Interviewer: The target is a type II toxin-antitoxin system HicA family toxin from Phreatobacter sp.

Target sequence: MGRAAKLMAAARSGSSLSFRDFEALLAACGFRLRATSGSHRLWKHEGSGVKLSVQSDGKDAKRYQIRQFLAIVDTHDLTLDER

Starting antibody Fv, heavy (HC) and light (LC) chains each numbered sequentially: VH: QVQLPESGPRLVKPSETLSLTCSVSGESINNNEQHWTWIRQHPGKGLEWIGNIHFDGSTYYSPSLKTRLTISIDTSKNQFYLRLNSATAADTAVYYCARAKMEIVDDDDGWKFNIVWGQGTTVTVSS VL: DIVMTQSPLSLPVTPGEPASISCRSSQSLVNSIGDKNLDWYLQKPGQSPQLLIYLGSNLDSGVPDRFSGSGSGTYFTLKISRVEAEDVGVYYCMQNRQDPLTFGQGTKVEIK

The predicted pose of the binder on its target:
């Protein structure tokens, strides 16, 4: 099981993710970082045009951010890059 | 159209707490894209970012004010608040609440950091 | 914190002549994507600040093309090719490269 697949499983199980690992998961799902303003980071999925805005406090990703991401993954049938 | 009137006492005595309310209308404060923000403007000086709060209660404070500063939010009232303890004359300013967010411009070709400002309220810290 | 230093702090101008305002930052304002995290605001008398230029050089909607922004890294310039009476007010640069967001002290532009 590749790193991206492990991160997705952790996200779905409700496990904590560091913000760095959460952003790695976004990248593995085809999101690209499009803009930053202070601690605010705008990600966009190029294939679908879907946007996800997240803010870092330097620690773990907030639970609502992970849930929002998972909802987008499920609604748009997004897939992980290579494992 | 979002509106952000500020309210609270306009005169605060030294060592007391400066307290302000931002009453948001035209938009739900329970929104994951927005930074609910306080900014102040000192007499004869420039603008200073105080801090912001997200709908989930996560706060981000200016380091220079952090030890005296509390920003809080009440999504059921569509309001967010500023408390600044141990006020001094240096805290005399016009206080703005604001809505800030990152916006895409020109269908993915650009972006901007958009701030919608309240009208501002003057708070004087004086004996 | 990123310190923003504007020059000049006061700029008396004659209508029809050019004006230039500089803004220097204590750290680079270029982010990992290559964006220039520097915005310019104008606060006209009695009003809240309004955006003029974002990301160093992009004019906001409705801003006249006599305004232009340039620069990169730690040094940025706002230019007005021909100053008009409506251009009076206090101009601020603001960085959004990192929290806390910080502003220059402002440049008061007024008709002499």
């Amino acid at each position: 099981m590749g790193r991206a697949a492990k991160l997705m499983a952790a996200a779905r199980s409700g496990s904590s993710l560091s913000f760095r690992d959460f952003e790695a998961l976004l990248a593995a799902c085809g999101f690209r970082l499009r803009a930053t303003s202070g601690s605010h980071r705008l990600w966009k999925h190029e294939g679908s045009g879907v946007k996800l805005s997240v803010q870092s406090d330097g620690k773990d990703a907030k639970r609502y951010q992970i849930r929002q991401f998972l909802a987008i993954v499920d609604t748009h049938d997004l897939t992980l890059d290579e494992r | 159209q979002v509106q952000l009137p500020e309210s609270g006492p306009r005169l605060v005595k030294p060592s007391e707490t400066l307290s302000l309310t931002c009453s948001v209308s035209g938009e739900s404060i329970n929104n994951n894209e927005q930074h609910w923000t306080w900014i102040r403007q000192h007499p004869g000086k420039g603008l200073e970012w105080i801090g912001n709060i997200h709908f989930d209660g996560s706060t981000y404070y200016s380091p220079s004010l952090k030890t005296r500063l509390t920003i809080s939010i009440d999504t059921s009232k569509n309001q967010f608040y500023l408390r600044l303890n141990s006020a001094t004359a240096a805290d005399t300013a016009v206080y703005y609440c604001a809505r800030a967010k990152m916006e895409i411009v020109d269908d993915d070709d650009g972006w901007k950091f958009n701030i919608v400002w309240g009208q501002g309220t003057t708070v004087t810290v004086s004996s | 914190d990123i310190v923003m230093t504007q020059s000049p702090l006061s700029l008396p101008v004659t209508p029809g002549e050019p004006a230039s305002i500089s803004c220097r930052s204590s750290q680079s304002l270029v982010n990992s994507i290559g964006d220039k995290n520097l915005d310019w605001y104008l606060q006209k008398p009695g009003q809240s600040p309004q955006l003029l230029i974002y990301l160093g050089s992009n004019l906001d909607s409705g801003v006249p093309d006599r305004f232009s922004g340039s620069g990169s890294g730690t040094y940025f310039t706002l230019k007005i090719s021909r100053v008009e009476a409506e251009d009076v007010g206090v101009y601020y640069c603001m960085q959004n490269r990192q929290d806390p967001l910080t502003f220059g002290q402002g440049t008061k532009v007024e008709i002499k």

Designer: All structures and outcomes here are computed predictions, plausible but unconfirmed by measurement.

Interviewer: The first candidate is LC Ser32Met, at a CDR-L1 serine with no steady target contact. Should it go into the affinity-maturation round?

Designer: No; it seems to undermine predicted binding severely. The model finds no convincing bound arrangement, and the serine's contacts don't explain why.

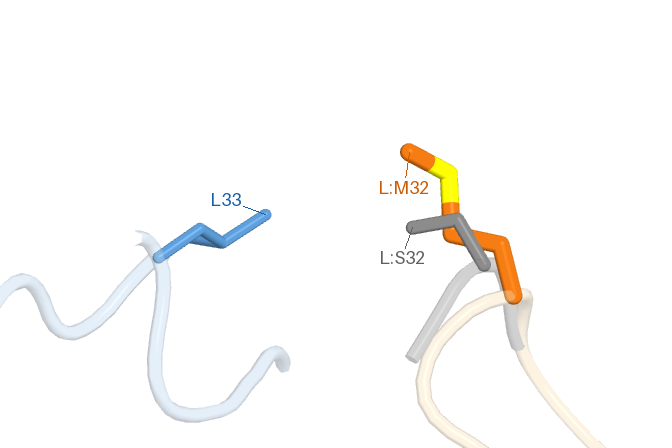
LC Ser32Met near target Leu33, with the old side chain gray, the new one orange and target residues blue. These views use one predicted model apiece and draw its polar contacts as dashes; the description keeps to bonds found in a majority of the models.

Interviewer: HC His35, in CDR-H1, hydrogen-bonds to and rests against target His40. Give me a call on HC His35Val: keep, cut, or indifferent?

Designer: Cut; predicted binding worsens, and the complex becomes uncertain. Valine is short and nonpolar, so it probably cannot replace that bond.

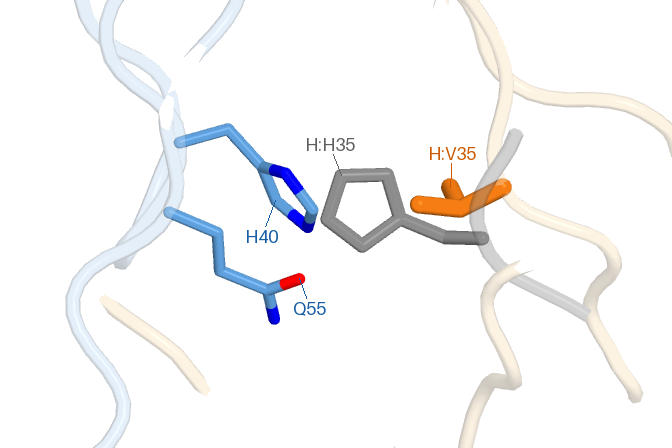
HC His35Val with target His40 and Gln55.

Interviewer: HC His54 hydrogen-bonds to target Tyr64, HC Trp111 covers target Ala35 to Ser37, and HC Phe113 meets target Ser37. Should I expect HC His54Tyr + Trp111Tyr + Phe113Val to leave binding intact, or change it?

Designer: Change it, for the worse, the model suggests, with no reliable placement. Shrinking two CDR-H3 aromatics may loosen the fit, but no single change can be blamed.

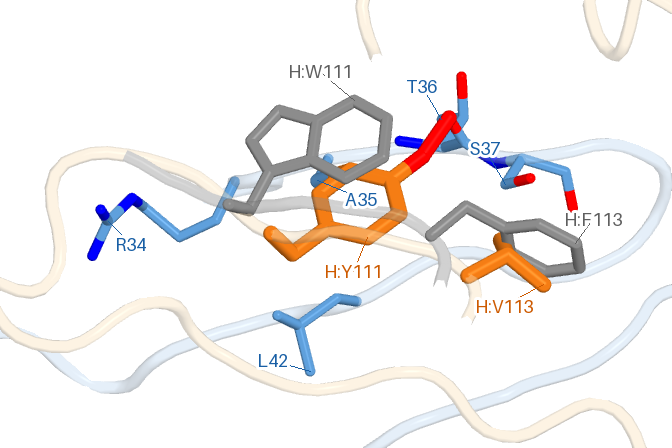
HC Trp111Tyr + Phe113Val with target Arg34 to Ser37 and Leu42.

Interviewer: HC Ile104 lies against target Leu42 and Lys51, while LC Arg97 grazes target Gly38. Is HC Ile104Phe + LC Arg97Lys harmful or helpful?

Designer: Neither; the prediction is roughly neutral, so the reference stays. Phenylalanine additionally reaches target Arg34 and Lys44, and lysine keeps the positive charge while bonding backbone to backbone with target Gly38. Small losses elsewhere may offset these gains.

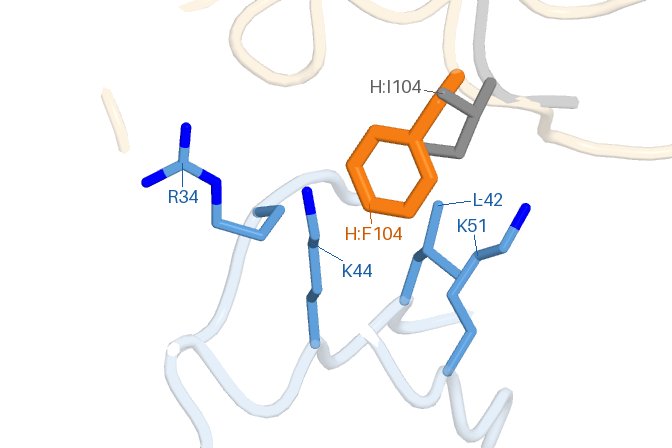
HC Ile104Phe with target Arg34, Leu42, Lys44 and Lys51.

Interviewer: LC Asn96, in CDR-L3, hydrogen-bonds to target Ser37 and the backbone of target Gly38. Is this binder improved by LC Asn96His?

Designer: It appears so in the model, and this becomes the reference. Histidine keeps both bonds and adds one from its backbone to target Ser37, probably securing that strand end better.

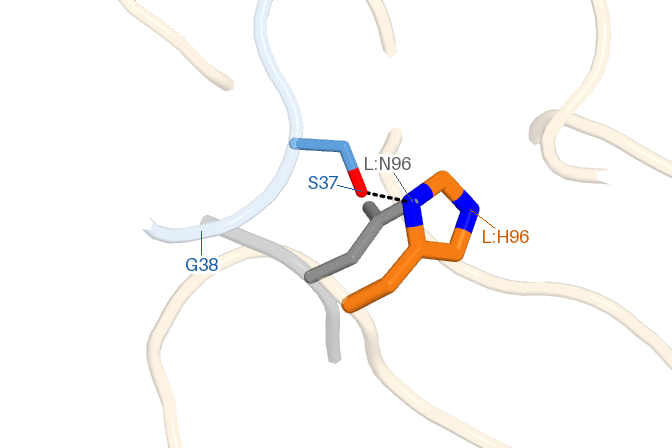
LC Asn96His with target Ser37 and Gly38.

Interviewer: LC Ile33 sits against target Leu33, Arg34 and Ala35. Should LC Ile33Glu go into the maturation round?

Designer: Yes; it seems to boost predicted binding, so it joins the reference. Glutamate still touches target Leu33 and forms a salt bridge with target Arg41. HC Glu33 also pairs with target Lys51, and HC Asp109 with target Arg32. This basic surface likely welcomes acidic partners.

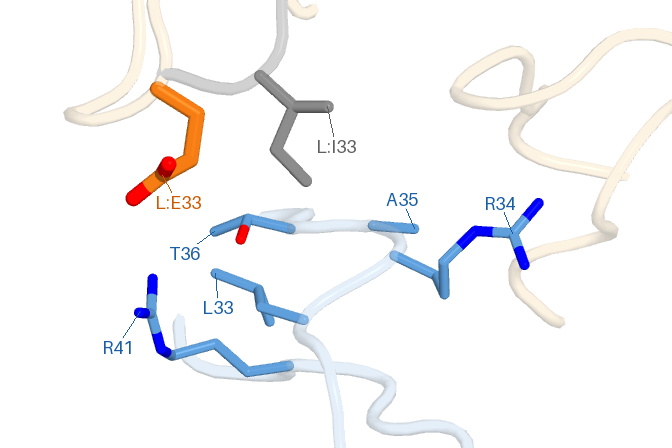
LC Ile33Glu with target Leu33 to Thr36 and Arg41.

Interviewer: Besides that salt bridge, HC Glu33 touches target Leu42, while HC Tyr60 now has no steady contact. Keep, cut, or indifferent on HC Glu33Phe + Tyr60His?

Designer: Cut; modelled binding weakens. Phenylalanine spreads across target Leu42 and Lys51 to Ser53 but gives up the salt bridge, and histidine only brushes target Gln55. Either change could be responsible.

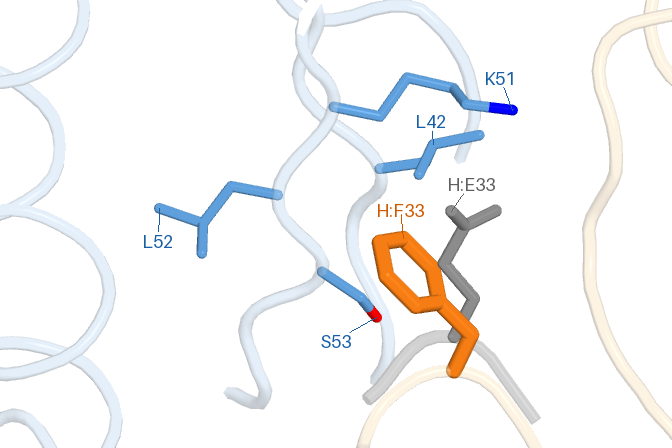
HC Glu33Phe with target Leu42, Lys51, Leu52 and Ser53.

Interviewer: HC Glu33 and LC Glu33 hold their salt bridges, and HC His54 bonds to target Tyr64. Would HC Glu33Phe + HC His54Gln + LC Glu33Leu leave binding intact, or change it?

Designer: Leave it intact, by prediction; the reference stands. Phenylalanine covers the same patch as before, leucine lies along target Leu33 to Ala35, and glutamine skims target Gln55, Lys62 and Tyr64. Added packing may compensate for the lost charge pairs.

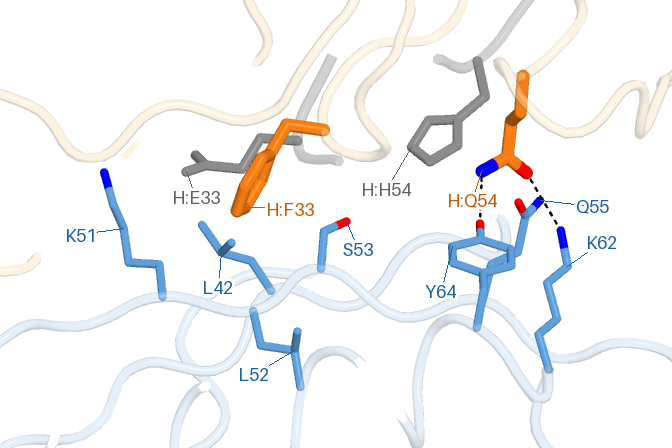
HC Glu33Phe + His54Gln with target Leu42, Lys51 to Ser53, Gln55, Lys62 and Tyr64.

Interviewer: LC Arg97 has only its glancing contact with target Gly38. Is LC Arg97Leu harmful or helpful?

Designer: Harmful, and strongly so in the prediction. Leucine makes a backbone bond to target Gly38, but the heavy chain's salt bridges to target Lys51 and Arg32 disappear. Since the lysine candidate held up, a long, positive side chain may support the loops indirectly.

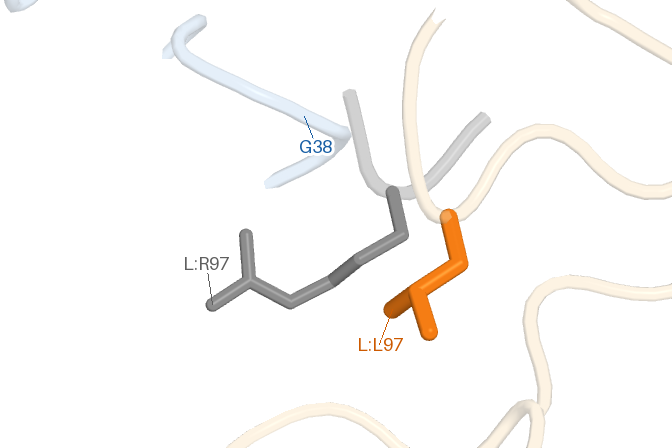
LC Arg97Leu with target Gly38.

Interviewer: HC Met102, in CDR-H3, nestles among target Ala35 to Ser37 and His40 to Leu42. Is the binder improved by HC Met102Tyr?

Designer: It appears not; predicted binding worsens sharply, with no credible complex. Flexible methionine probably fits a space that a rigid ring cannot.

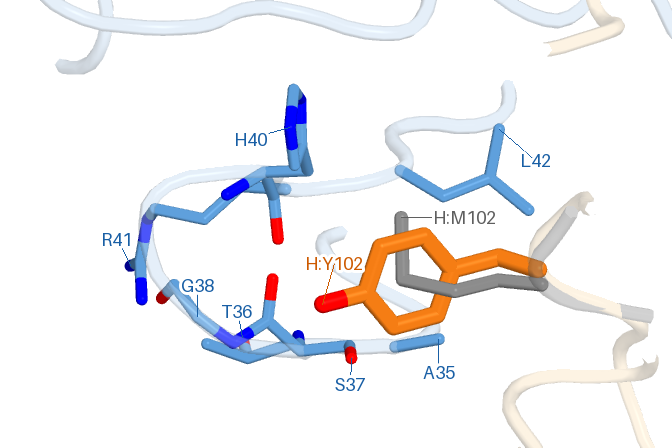
HC Met102Tyr laid onto the earlier design's pose, with target Ala35 to Gly38 and His40 to Leu42.

Interviewer: LC Asp99 lightly touches target His40 and Gln55. Should LC Asp99Asn go into the round?

Designer: No; it seems to undermine computed binding badly. Asparagine only grazes target Gly38 and Ser39, and the same two heavy-chain salt bridges vanish. The side chains are similar in shape, so the negative charge probably matters.

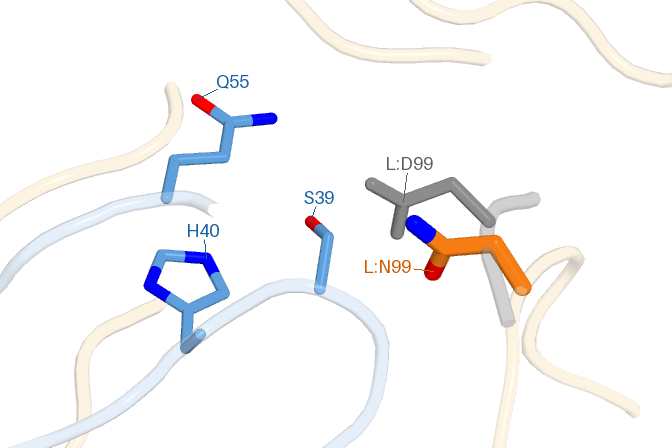
LC Asp99Asn with target Ser39, His40 and Gln55.

Interviewer: HC Glu33 pairs with target Lys51, HC His35 bonds to target His40, and HC Phe113 rests on target Ser37. What is your call on HC Glu33Phe + His35Arg + Phe113Leu?

Designer: Keep; predicted binding improves, and all three enter the reference. Phenylalanine again covers target Leu42 and Lys51 to Ser53. Arginine stays against target His40 and hydrogen-bonds to target Ser37, which leucine hardly reaches. Arginine's long, polar reach may help, though the credit belongs to the set.

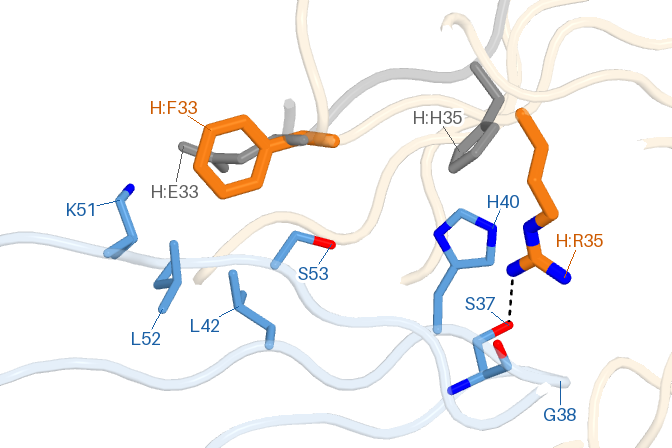
HC Glu33Phe + His35Arg with target Ser37, Gly38, His40, Leu42 and Lys51 to Ser53.

Interviewer: HC Asp107 brushes target Arg34 and Lys44, HC Leu113 brushes target Ser37, and LC Asn37 bonds to target Thr36's backbone. Would HC Asp107Glu + HC Leu113Lys + LC Asn37Asp leave binding intact, or change it?

Designer: Change it, much for the worse, in the model, which cannot place the antibody confidently. Two new charges beside an uncharged stretch of target may be costly, but their effects aren't separated.

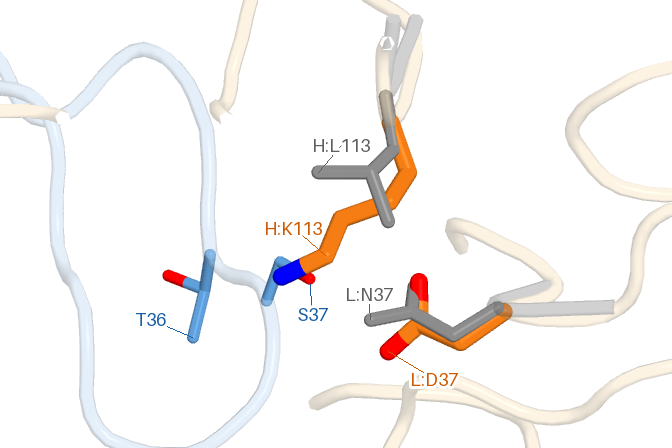
LC Asn37Asp + HC Leu113Lys laid onto the earlier design's pose, with target Thr36 and Ser37.

Interviewer: HC Tyr60 and LC Asp99 now both hydrogen-bond to target Ser39, and HC Asp106 skims target Arg34. Is HC Tyr60Phe + HC Asp106Ser + LC Asp99Tyr harmful or helpful?

Designer: Very harmful to the predicted complex. The new tyrosine keeps its bonds to target Ser39, but phenylalanine merely touches that residue and serine drops out of contact. Removing two negative charges may hurt, consistent with LC Asp99Asn.

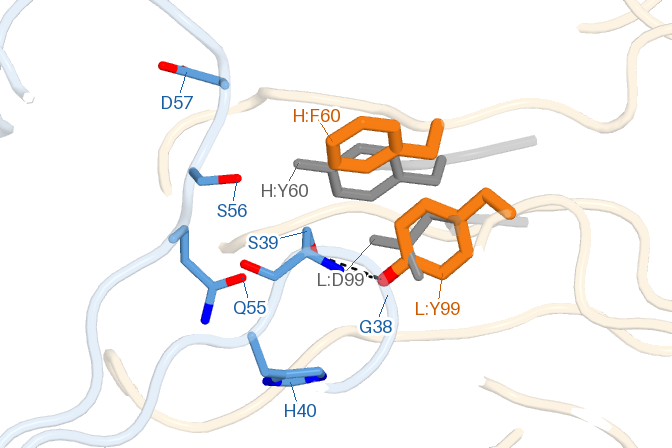
LC Asp99Tyr + HC Tyr60Phe with target Gly38 to His40 and Gln55 to Asp57.

Interviewer: HC His54 now leans on target His40 and Gln55, and LC Ser32 just reaches target Arg41. Is the binder improved by HC His54Gln + LC Ser32Asp?

Designer: Predictions say so, and both join the reference. Glutamine hydrogen-bonds to target His40 and Gln55, while aspartate has no steady contact. The new bonds are a plausible cause, though added negative charge could contribute.

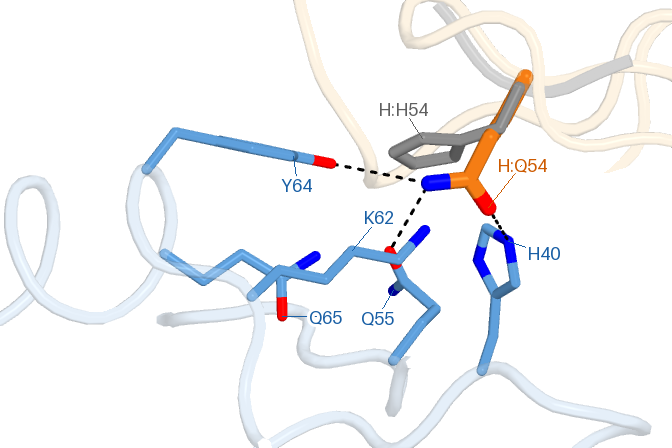
HC His54Gln with target His40, Gln55, Lys62, Tyr64 and Gln65.

Interviewer: HC Arg35 bonds to target Ser37 and touches target His40, and HC Phe55 lies against target Tyr64. Should HC Arg35Phe + Phe55Met go into the round?

Designer: No; it seems to reduce predicted binding. The new phenylalanine touches target His40 but cannot bond to target Ser37, and methionine loses target Tyr64. Both losses may count.

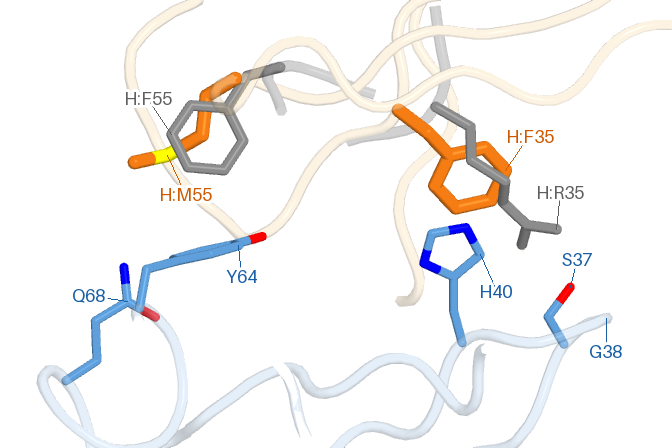
HC Arg35Phe + Phe55Met with target Ser37, Gly38, His40, Tyr64 and Gln68.

Interviewer: Which design comes out best?

Designer: The reference carrying HC Glu33Phe + His35Arg + His54Gln + Phe113Leu and LC Ser32Asp + Ile33Glu + Asn96His. It is predicted to bind far better than the start, with a confidently modelled interface.

Its sequence: VH: QVQLPESGPRLVKPSETLSLTCSVSGESINNNFQRWTWIRQHPGKGLEWIGNIQFDGSTYYSPSLKTRLTISIDTSKNQFYLRLNSATAADTAVYYCARAKMEIVDDDDGWKLNIVWGQGTTVTVSS VL: DIVMTQSPLSLPVTPGEPASISCRSSQSLVNDEGDKNLDWYLQKPGQSPQLLIYLGSNLDSGVPDRFSGSGSGTYFTLKISRVEAEDVGVYYCMQHRQDPLTFGQGTKVEIK

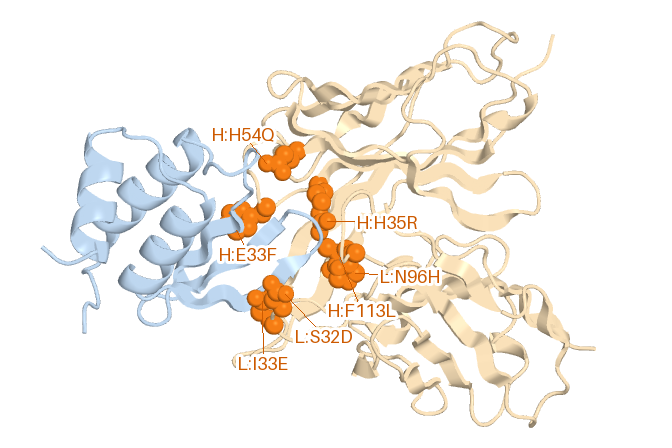
The whole final complex, with the target pale blue, the binder pale orange and side chains differing from the start as orange spheres.

Interviewer: What does this target want from a binder?

Designer: The predictions favor hydrogen bonds around target Thr36 to His40 and Gln55, supplied by HC Arg35, Gln54 and Tyr60 and LC Asn37, His96 and Asp99. They favor flexible HC Met102 amid the target strands, with aromatics nearby: HC Trp111 over target Ala35 to Ser37, HC Phe33 on target Leu42 and Lys51 to Ser53, and HC Phe55 on target Tyr64.

Acidic groups suit the basic edges, where HC Asp109 meets target Arg32 and Arg34, and HC Asp56 meets target Lys62. Glutamate is favored at LC position 33 too, although its salt bridge does not persist in the final model.

The predictions argue against tyrosine at HC position 102, nonpolar residues at HC position 35, methionine at LC position 32, and removing the charge from LC Arg97 or Asp99, even where direct contact looks slight.